# Shaping a minibinder's interface with a uracil-DNA glycosylase-like protein

The target was a bacterial uracil-DNA glycosylase-like domain-containing protein.

Target sequence: MEAVPDDVAGAAFARCLHDIRACRECKGALAHEPRPVVVADRRARVLIIGQAPGRIVHETGIPWNDRSGDRLRQWLQISYDDFYADRRIAVVPMGFCFPGTGANGDLPPRPECAPRWHRPLLTAMPEVRLALLVGTYAQRNYLDVPRDWTLTDVVRNGPAHDADGRVLFPLPHPSPRNLAWFKHNPWFDAHIVPALRAALAEAFA

Starting binder sequence: MSLFNGGNISLERFQKIFDFYLDVMKKLYKKGQMTKEQIQSIYDAIIDQYPDYKEEGKKEFEEFLKAIDQ

Folding the sequences together gives this model.
Amino acid sequence: MEAVPDDVAGAAFARCLHDIRACRECKGALAHEPRPVVVADRRARVLIIGQAPGRIVHETGIPWNDRSGDRLRQWLQISYDDFYADRRIAVVPMGFCFPGTGANGDLPPRPECAPRWHRPLLTAMPEVRLALLVGTYAQRNYLDVPRDWTLTDVVRNGPAHDADGRVLFPLPHPSPRNLAWFKHNPWFDAHIVPALRAALAEAFA
Amino acid sequence: MSLFNGGNISLERFQKIFDFYLDVMKKLYKKGQMTKEQIQSIYDAIIDQYPDYKEEGKKEFEEFLKAIDQ
């Protein structure tokens, strides 16, 4: 079972990424034009799976270019410039398009999105060592946790390993809307963030 | 369980994933933000990832469709 030649695998990856970016399947379901937001490279080592672009990300096309992204980069100790220049970091949300806003914040990621696109894209990035699972939607899809666990339970329990030894690291969403959660859970900054930084350093080694 | 190898999971794990997607689809359907055609397409995509559970998924999906308008 020979690995796919590099030029063939590269073309398939580029085609997949192009198709994701061209996707307009949710046009009739959204109040706005779909705008898929994804950053990926075949050589990615760290994968960030968030929920979906927010309004500012939708408007700019730049993943995590908002207040949530500022906090995420602080946790990771990566500068704005390095975050976007480092091809070892991929951003592959559960929904590639901003889903709109409801009464209690953003709507869920469009559920048709990840089942269609995640498998072909993620399998084409064989060097991923660490996946950050930001928020409940990524966590429910990629971690096997008890049905009755809250986000707090999942984050406190910490990272798991997949069958290939990759680290699956759950995180709360870094939104400013969640400030109260961080005040009530000081163990996150004290214990989880240092462990996250160690996992990141390991993934880049 | 492999992040990139989604076909090798237990029935219990599949049911957790499937239930999660059904819950999200139900919420969107009740808000008028998803059609039954879209729901069918999502089901098909999930089963394509987990073909070993096609029969179990089909049973639960048929019940879901019967219940969603009641």

All structures and binding outcomes described here were predicted, not measured.

## Helix 1 and the N-terminal loop

With Gln15→Leu/Lys16→Glu in the binder's helix 1, predicted binding held steady. Lys16 had formed a salt bridge with target Asp144, hydrogen-bonded to the Val145 backbone and rested against Arg147, which binder Gln15 only grazed. Neither replacement kept a stable contact, and the binder shifted, suggesting that these interactions were dispensable. The starting design remained the current lead.

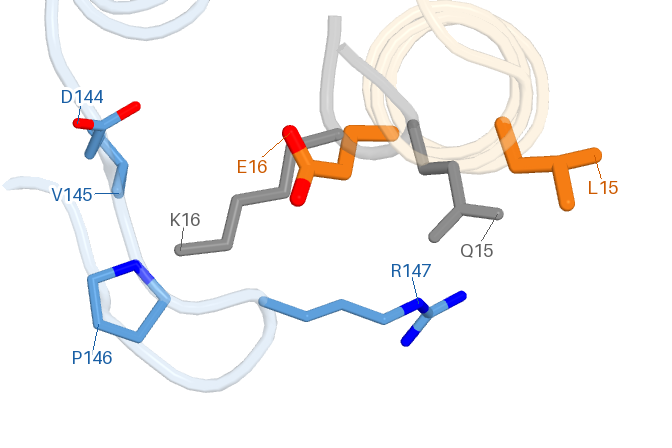
Gln15→Leu/Lys16→Glu near target Asp144, Val145 and Arg147, with old side chains gray, new ones orange and target residues blue. The close-ups each come from a single predicted structure, whose polar contacts are dashed; the text counts only contacts that most of the models share.

Introducing Leu3→Ile/Phe4→Leu into the binder's N-terminal loop decreased its predicted affinity. Position 3 kept target Tyr142 but lost Leu168 and a backbone hydrogen bond to Asp162. Phe4 had spanned target Leu47, Leu122, Thr123, Val128 and Arg166, whereas the smaller leucine reached only Arg119 and Leu122. The pair probably covered this largely hydrophobic patch less well, and was dropped.

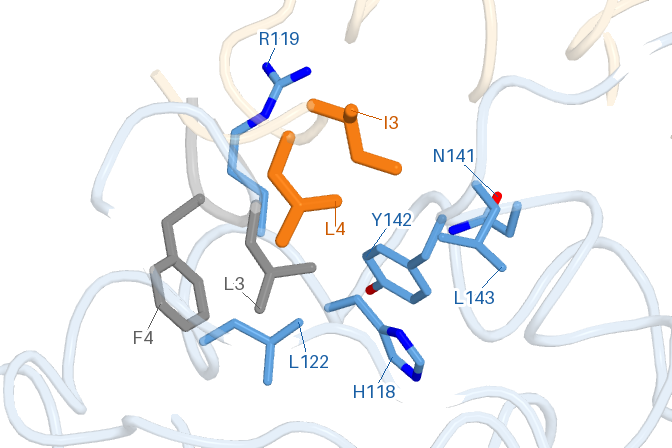
Leu3→Ile/Phe4→Leu near target Arg119, Leu122 and Tyr142, with the old binder laid onto the new pose.

## The loop between helices 1 and 2

Gln33→Ile was computed to be favorable for binding. The backbone of binder Gln33 had hydrogen-bonded to target Arg110; in a shifted pose, isoleucine lay against target Gly102, Asn104 and Gly105. Glycines leave a loop's backbone exposed, which may have offered a close packing surface. Although some contacts were lost elsewhere, binder Phe20 gained target Thr136, and binder Tyr21 gained target Tyr137 and a hydrogen bond to the Pro109 backbone. This mutant became the current lead.

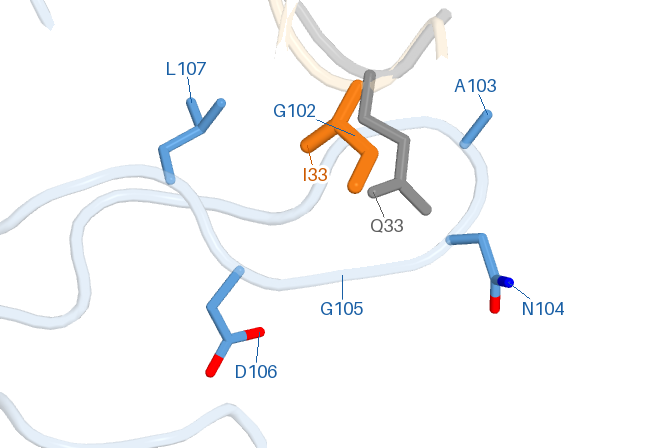
Gln33→Ile beside target Gly102 through Leu107, with the old binder laid onto the new pose.

## The N-terminal loop and the two contact helices

If Leu3→Phe/Arg13→Ile were engineered into the current lead, the prediction was that the target would find it a far looser partner. Leu3 had nestled against target Leu122 and Tyr142, while Arg13, in helix 1, hydrogen-bonded to the backbone of target Asn141. An isoleucine side chain cannot make that bond, and phenylalanine may have been too bulky, but the mutant could not be placed reliably enough to tell.

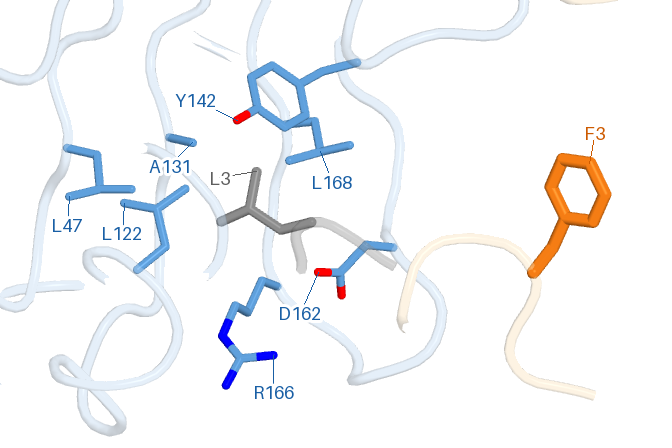
Leu3→Phe laid onto the earlier pose, near target Leu122, Tyr142 and Leu168.

Modelled binding after Ile42→Leu/Ala45→Val, in helix 2, was far worse than that of the current lead. Both positions still touched target Pro111, and position 45 kept Glu112, so their own contacts did not explain the drop. The reshaped side chains may have acted indirectly: hydrogen bonds disappeared between binder Ser41 and target Arg110, and between binder Tyr21 and target Pro109.

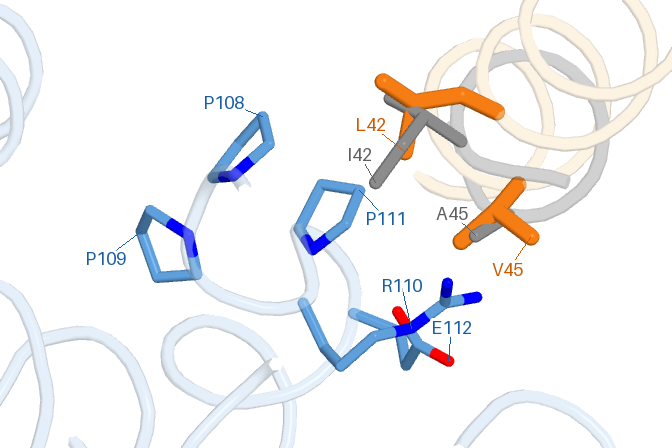
Ile42→Leu/Ala45→Val beside target Arg110, Pro111 and Glu112.

Against the target, the Phe4→Leu/Ser41→Asn form was predicted to perform far worse than the current lead. Leu4 kept target Leu122 and Arg166 but lost Thr123. Ser41, in helix 2, had hydrogen-bonded to target Arg110 through both backbone and side chain, while the longer asparagine made no lasting contact. The binder shifted, and its Phe20 and Tyr21 left target Thr136 and Tyr137, respectively. Losing the serine's bonds was a plausible cause, though not an isolated one.

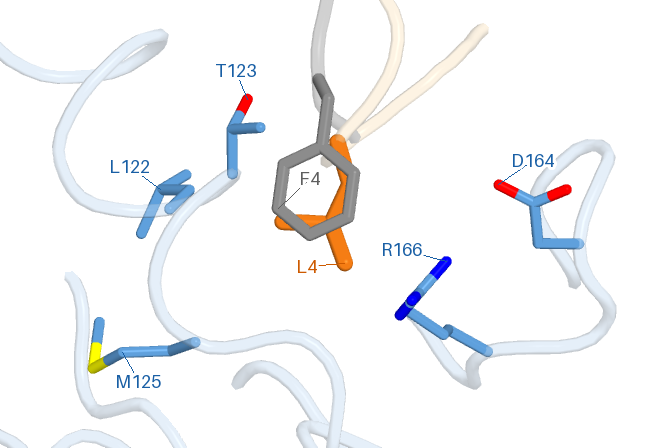
Phe4→Leu near target Leu122, Thr123 and Arg166.

With Leu3→Phe/Asp19→Pro, predicted binding weakened sharply, and no dependable pose emerged. Proline removed the charge with which Asp19 had paired with target Arg147 and, lacking a backbone amide hydrogen, probably distorted helix 1. The bulkier residue at position 3 could also have contributed.

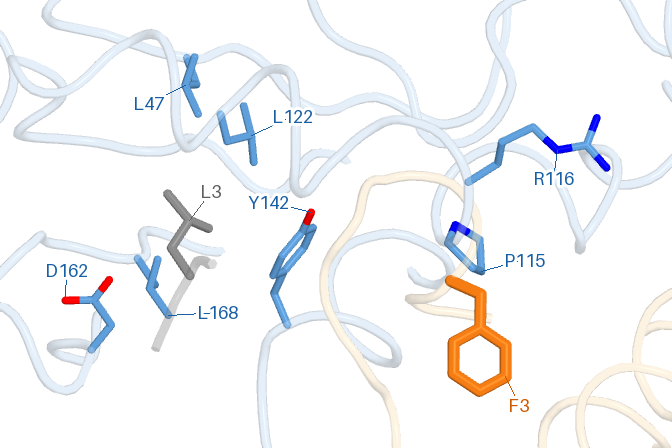
Leu3→Phe laid onto the earlier pose, near target Leu47, Leu122 and Tyr142.

Introducing Leu3→Arg/Tyr50→Phe greatly decreased the binder's computed affinity. Arg3 left target Leu122, Tyr142 and Asp162 and merely brushed Asn178, consistent with a charge being ill suited to that hydrophobic patch. Position 50, just after helix 2, traded a glancing contact with target Pro111's neighbor Pro115 for one with Pro108. In the shifted pose, binder Ile33 also lost target Gly102 and Asn104.

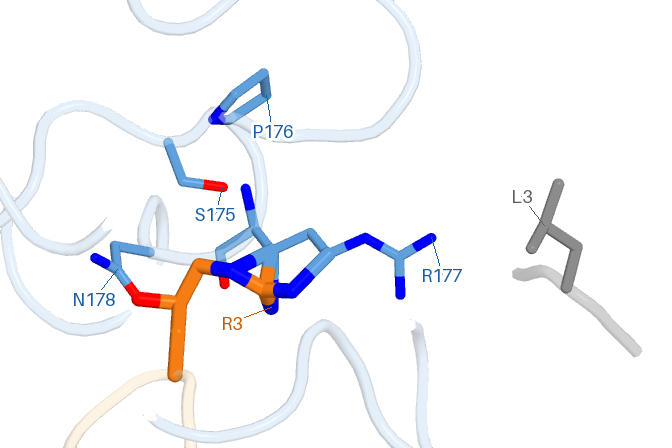
Leu3→Arg near target Ser175 through Asn178, with the old binder laid onto the new pose.

Asn5→Glu, in the N-terminal loop, was predicted to be strongly unfavorable. Asn5 had no stable partner, and glutamate only skimmed target Ala163. Farther away, binder Tyr21 and Ser41 lost hydrogen bonding to target Pro109 and Arg110, wholly or in part, and binder Ile33 left target Asn104. The local contacts did not explain so large a loss. The Gln33→Ile mutant was still the current lead.

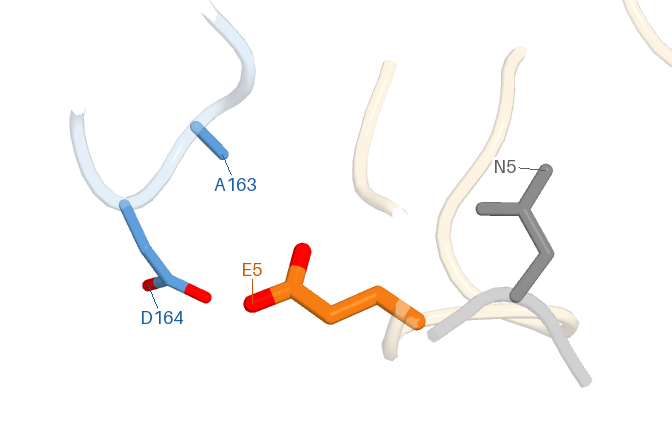
Asn5→Glu near target Ala163 and Asp164.

If Phe4→Leu/Ile42→Tyr were built into this binder, the target was expected to find it a tighter partner. Ile42 had touched only target Pro111. Tyrosine spread across Pro108, Arg110 and Pro111 and hydrogen-bonded to the Pro108 backbone; aromatic rings pack well on prolines, and the hydroxyl adds a polar anchor. Leu4 kept target Leu122 but lost Thr123 and Arg166, so tyrosine was the likelier source of the gain, although it was never tried alone. Both mutations entered the current lead.

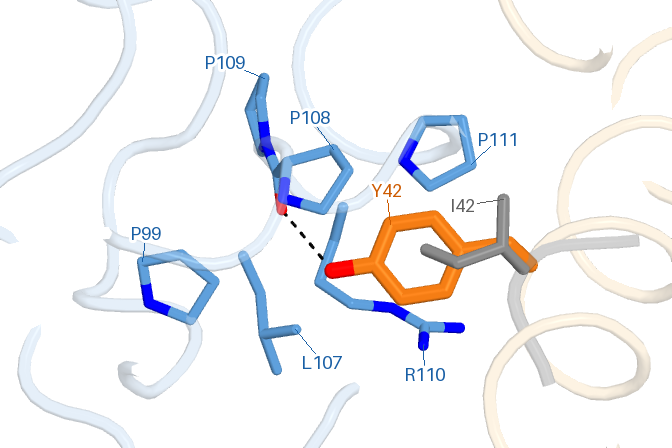
Ile42→Tyr beside target Pro108, Arg110 and Pro111.

## Around target Tyr137 and the proline-rich loop

Predicted binding after Phe20→Ile was far worse than that of the current lead. From helix 1, the phenylalanine ring had lain against target Thr136, Tyr137 and Arg140. Isoleucine held no contact, and the binder adopted a different pose. A shorter, branched side chain apparently could not replace that broad, flat surface.

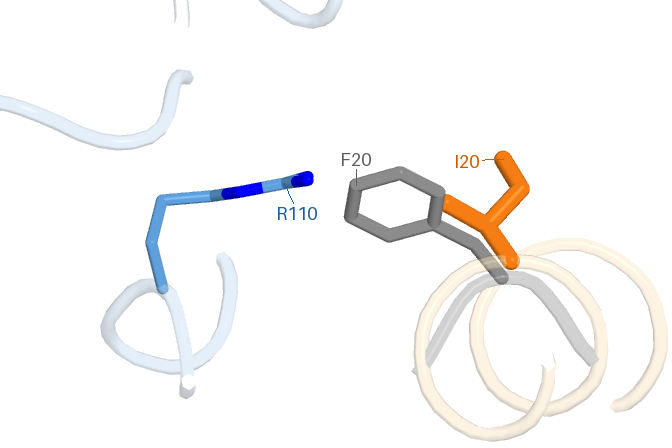
Phe20→Ile with target Arg110, the old binder laid onto the new pose.

The Phe20→Tyr/Ile33→Met form also performed far worse than the current lead in the predictions. The binder sat differently: position 20 abandoned the target's Tyr137 patch for Gly28 and Ala29, and position 33 moved from target Asn104 to Pro115. The added hydroxyl may not have fitted the original site, but methionine could equally have been responsible.

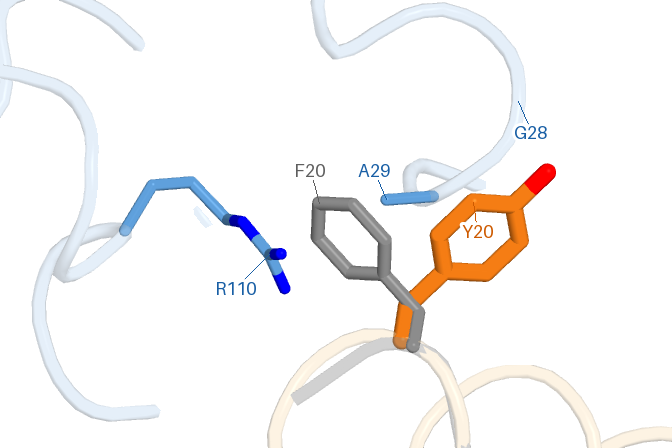
Phe20→Tyr with target Gly28, Ala29 and Arg110, the old binder laid onto the new pose.

With Leu4→Ile/Ile46→Glu, modelled binding weakened severely. Leu4 had contacted target Leu122, and Ile46, in helix 2, target Pro111. Placing a charge against that proline was probably costly, but the mutant's placement was too uncertain to reveal new contacts. The current lead was unchanged.

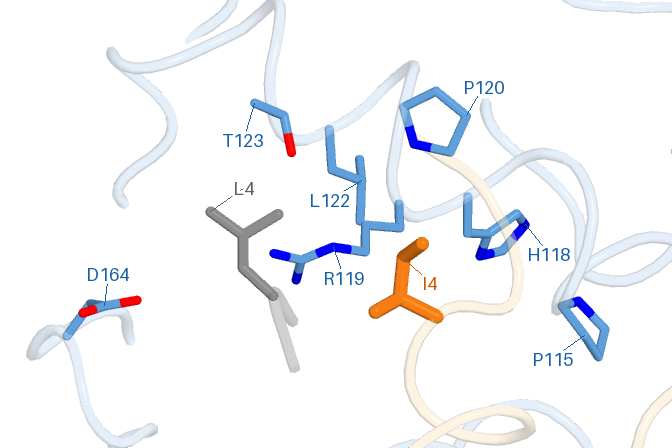
Leu4→Ile laid onto the earlier pose, near target Arg119, Leu122 and Thr123.

Introducing Tyr21→Trp/Ile33→Gln increased the binder's predicted affinity. In helix 1, the larger tryptophan ring kept target Pro111 and Tyr137 and added Pro108. Where Ile33 had touched only target Asn104, the restored glutamine lay against Gly102 and Gly105 and hydrogen-bonded to the backbones of Gly105 and Asp106. It had not made these contacts in the starting design, suggesting that its value depended on the surrounding interface. The two mutations' effects could not be separated, and both were carried forward.

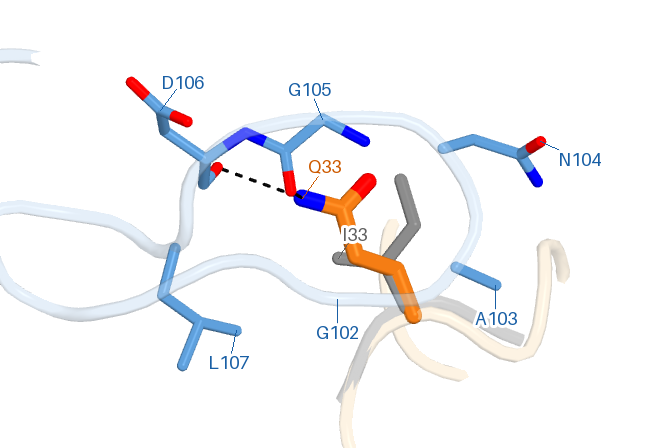
Ile33→Gln beside target Gly102, Gly105 and Asp106.

## The N-terminal edge

Asn5→Asp had no appreciable effect on computed binding and was not kept. Both residues only grazed target Arg119. Binder Ser2 gained a hydrogen bond to target Asp164, while binder Met1 lost target Leu143. Negative charge alone therefore seemed a poor explanation for the earlier glutamate result, although that mutant had a different background.

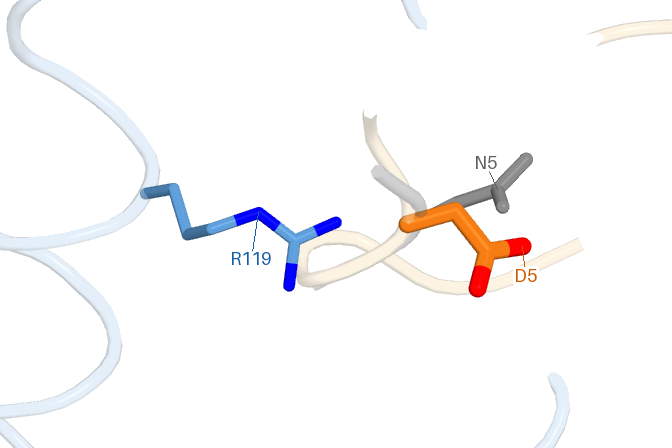
Asn5→Asp near target Arg119.

## The whole interface

The best design carried Phe4→Leu/Tyr21→Trp/Ile42→Tyr, with position 33 back at glutamine. It was predicted to bind far better than the start, with a confidently modelled interface.

Final binder sequence: MSLLNGGNISLERFQKIFDFWLDVMKKLYKKGQMTKEQIQSYYDAIIDQYPDYKEEGKKEFEEFLKAIDQ

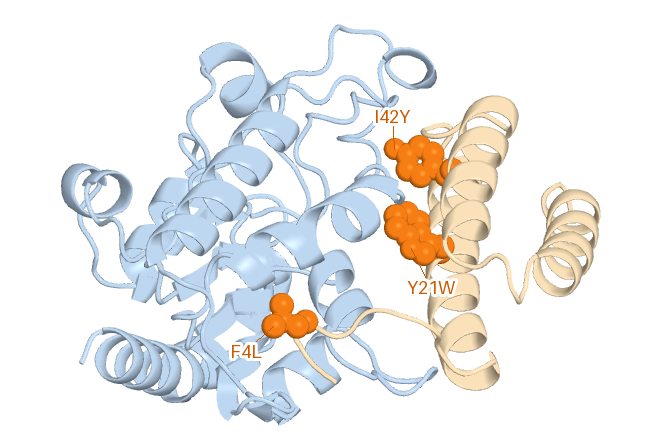
The final complex, with the target pale blue, the binder pale orange and side chains that differ from the start as orange spheres.

The predictions favored an aromatic center on the binder: Phe20 against target Thr136, Tyr137 and Arg140, Trp21 bridging target Tyr137 and the proline-rich loop, and Tyr42 packing and hydrogen-bonding along that loop. Around it, they favored a small polar Ser41 for target Arg110, nonpolar Ala45 and Ile46 for target Pro111, and a residue at position 33 able to reach target Gly102 and Gly105, ultimately glutamine. At the edges, binder Leu3 and Leu4 covered target Tyr142 and Leu122, binder Arg13 bonded to the target backbone, and binder Asp19 paired with target Arg147. Binder positions 15 and 16 tolerated change.

The predictions argued most directly against isoleucine at binder position 20 and glutamate at 5. With less certainty, because the mutations came in pairs, they disfavored bulk or charge at 3, isoleucine at 13, proline at 19, asparagine at 41, charge at 46, and the combinations Ile42→Leu/Ala45→Val and Phe20→Tyr/Ile33→Met.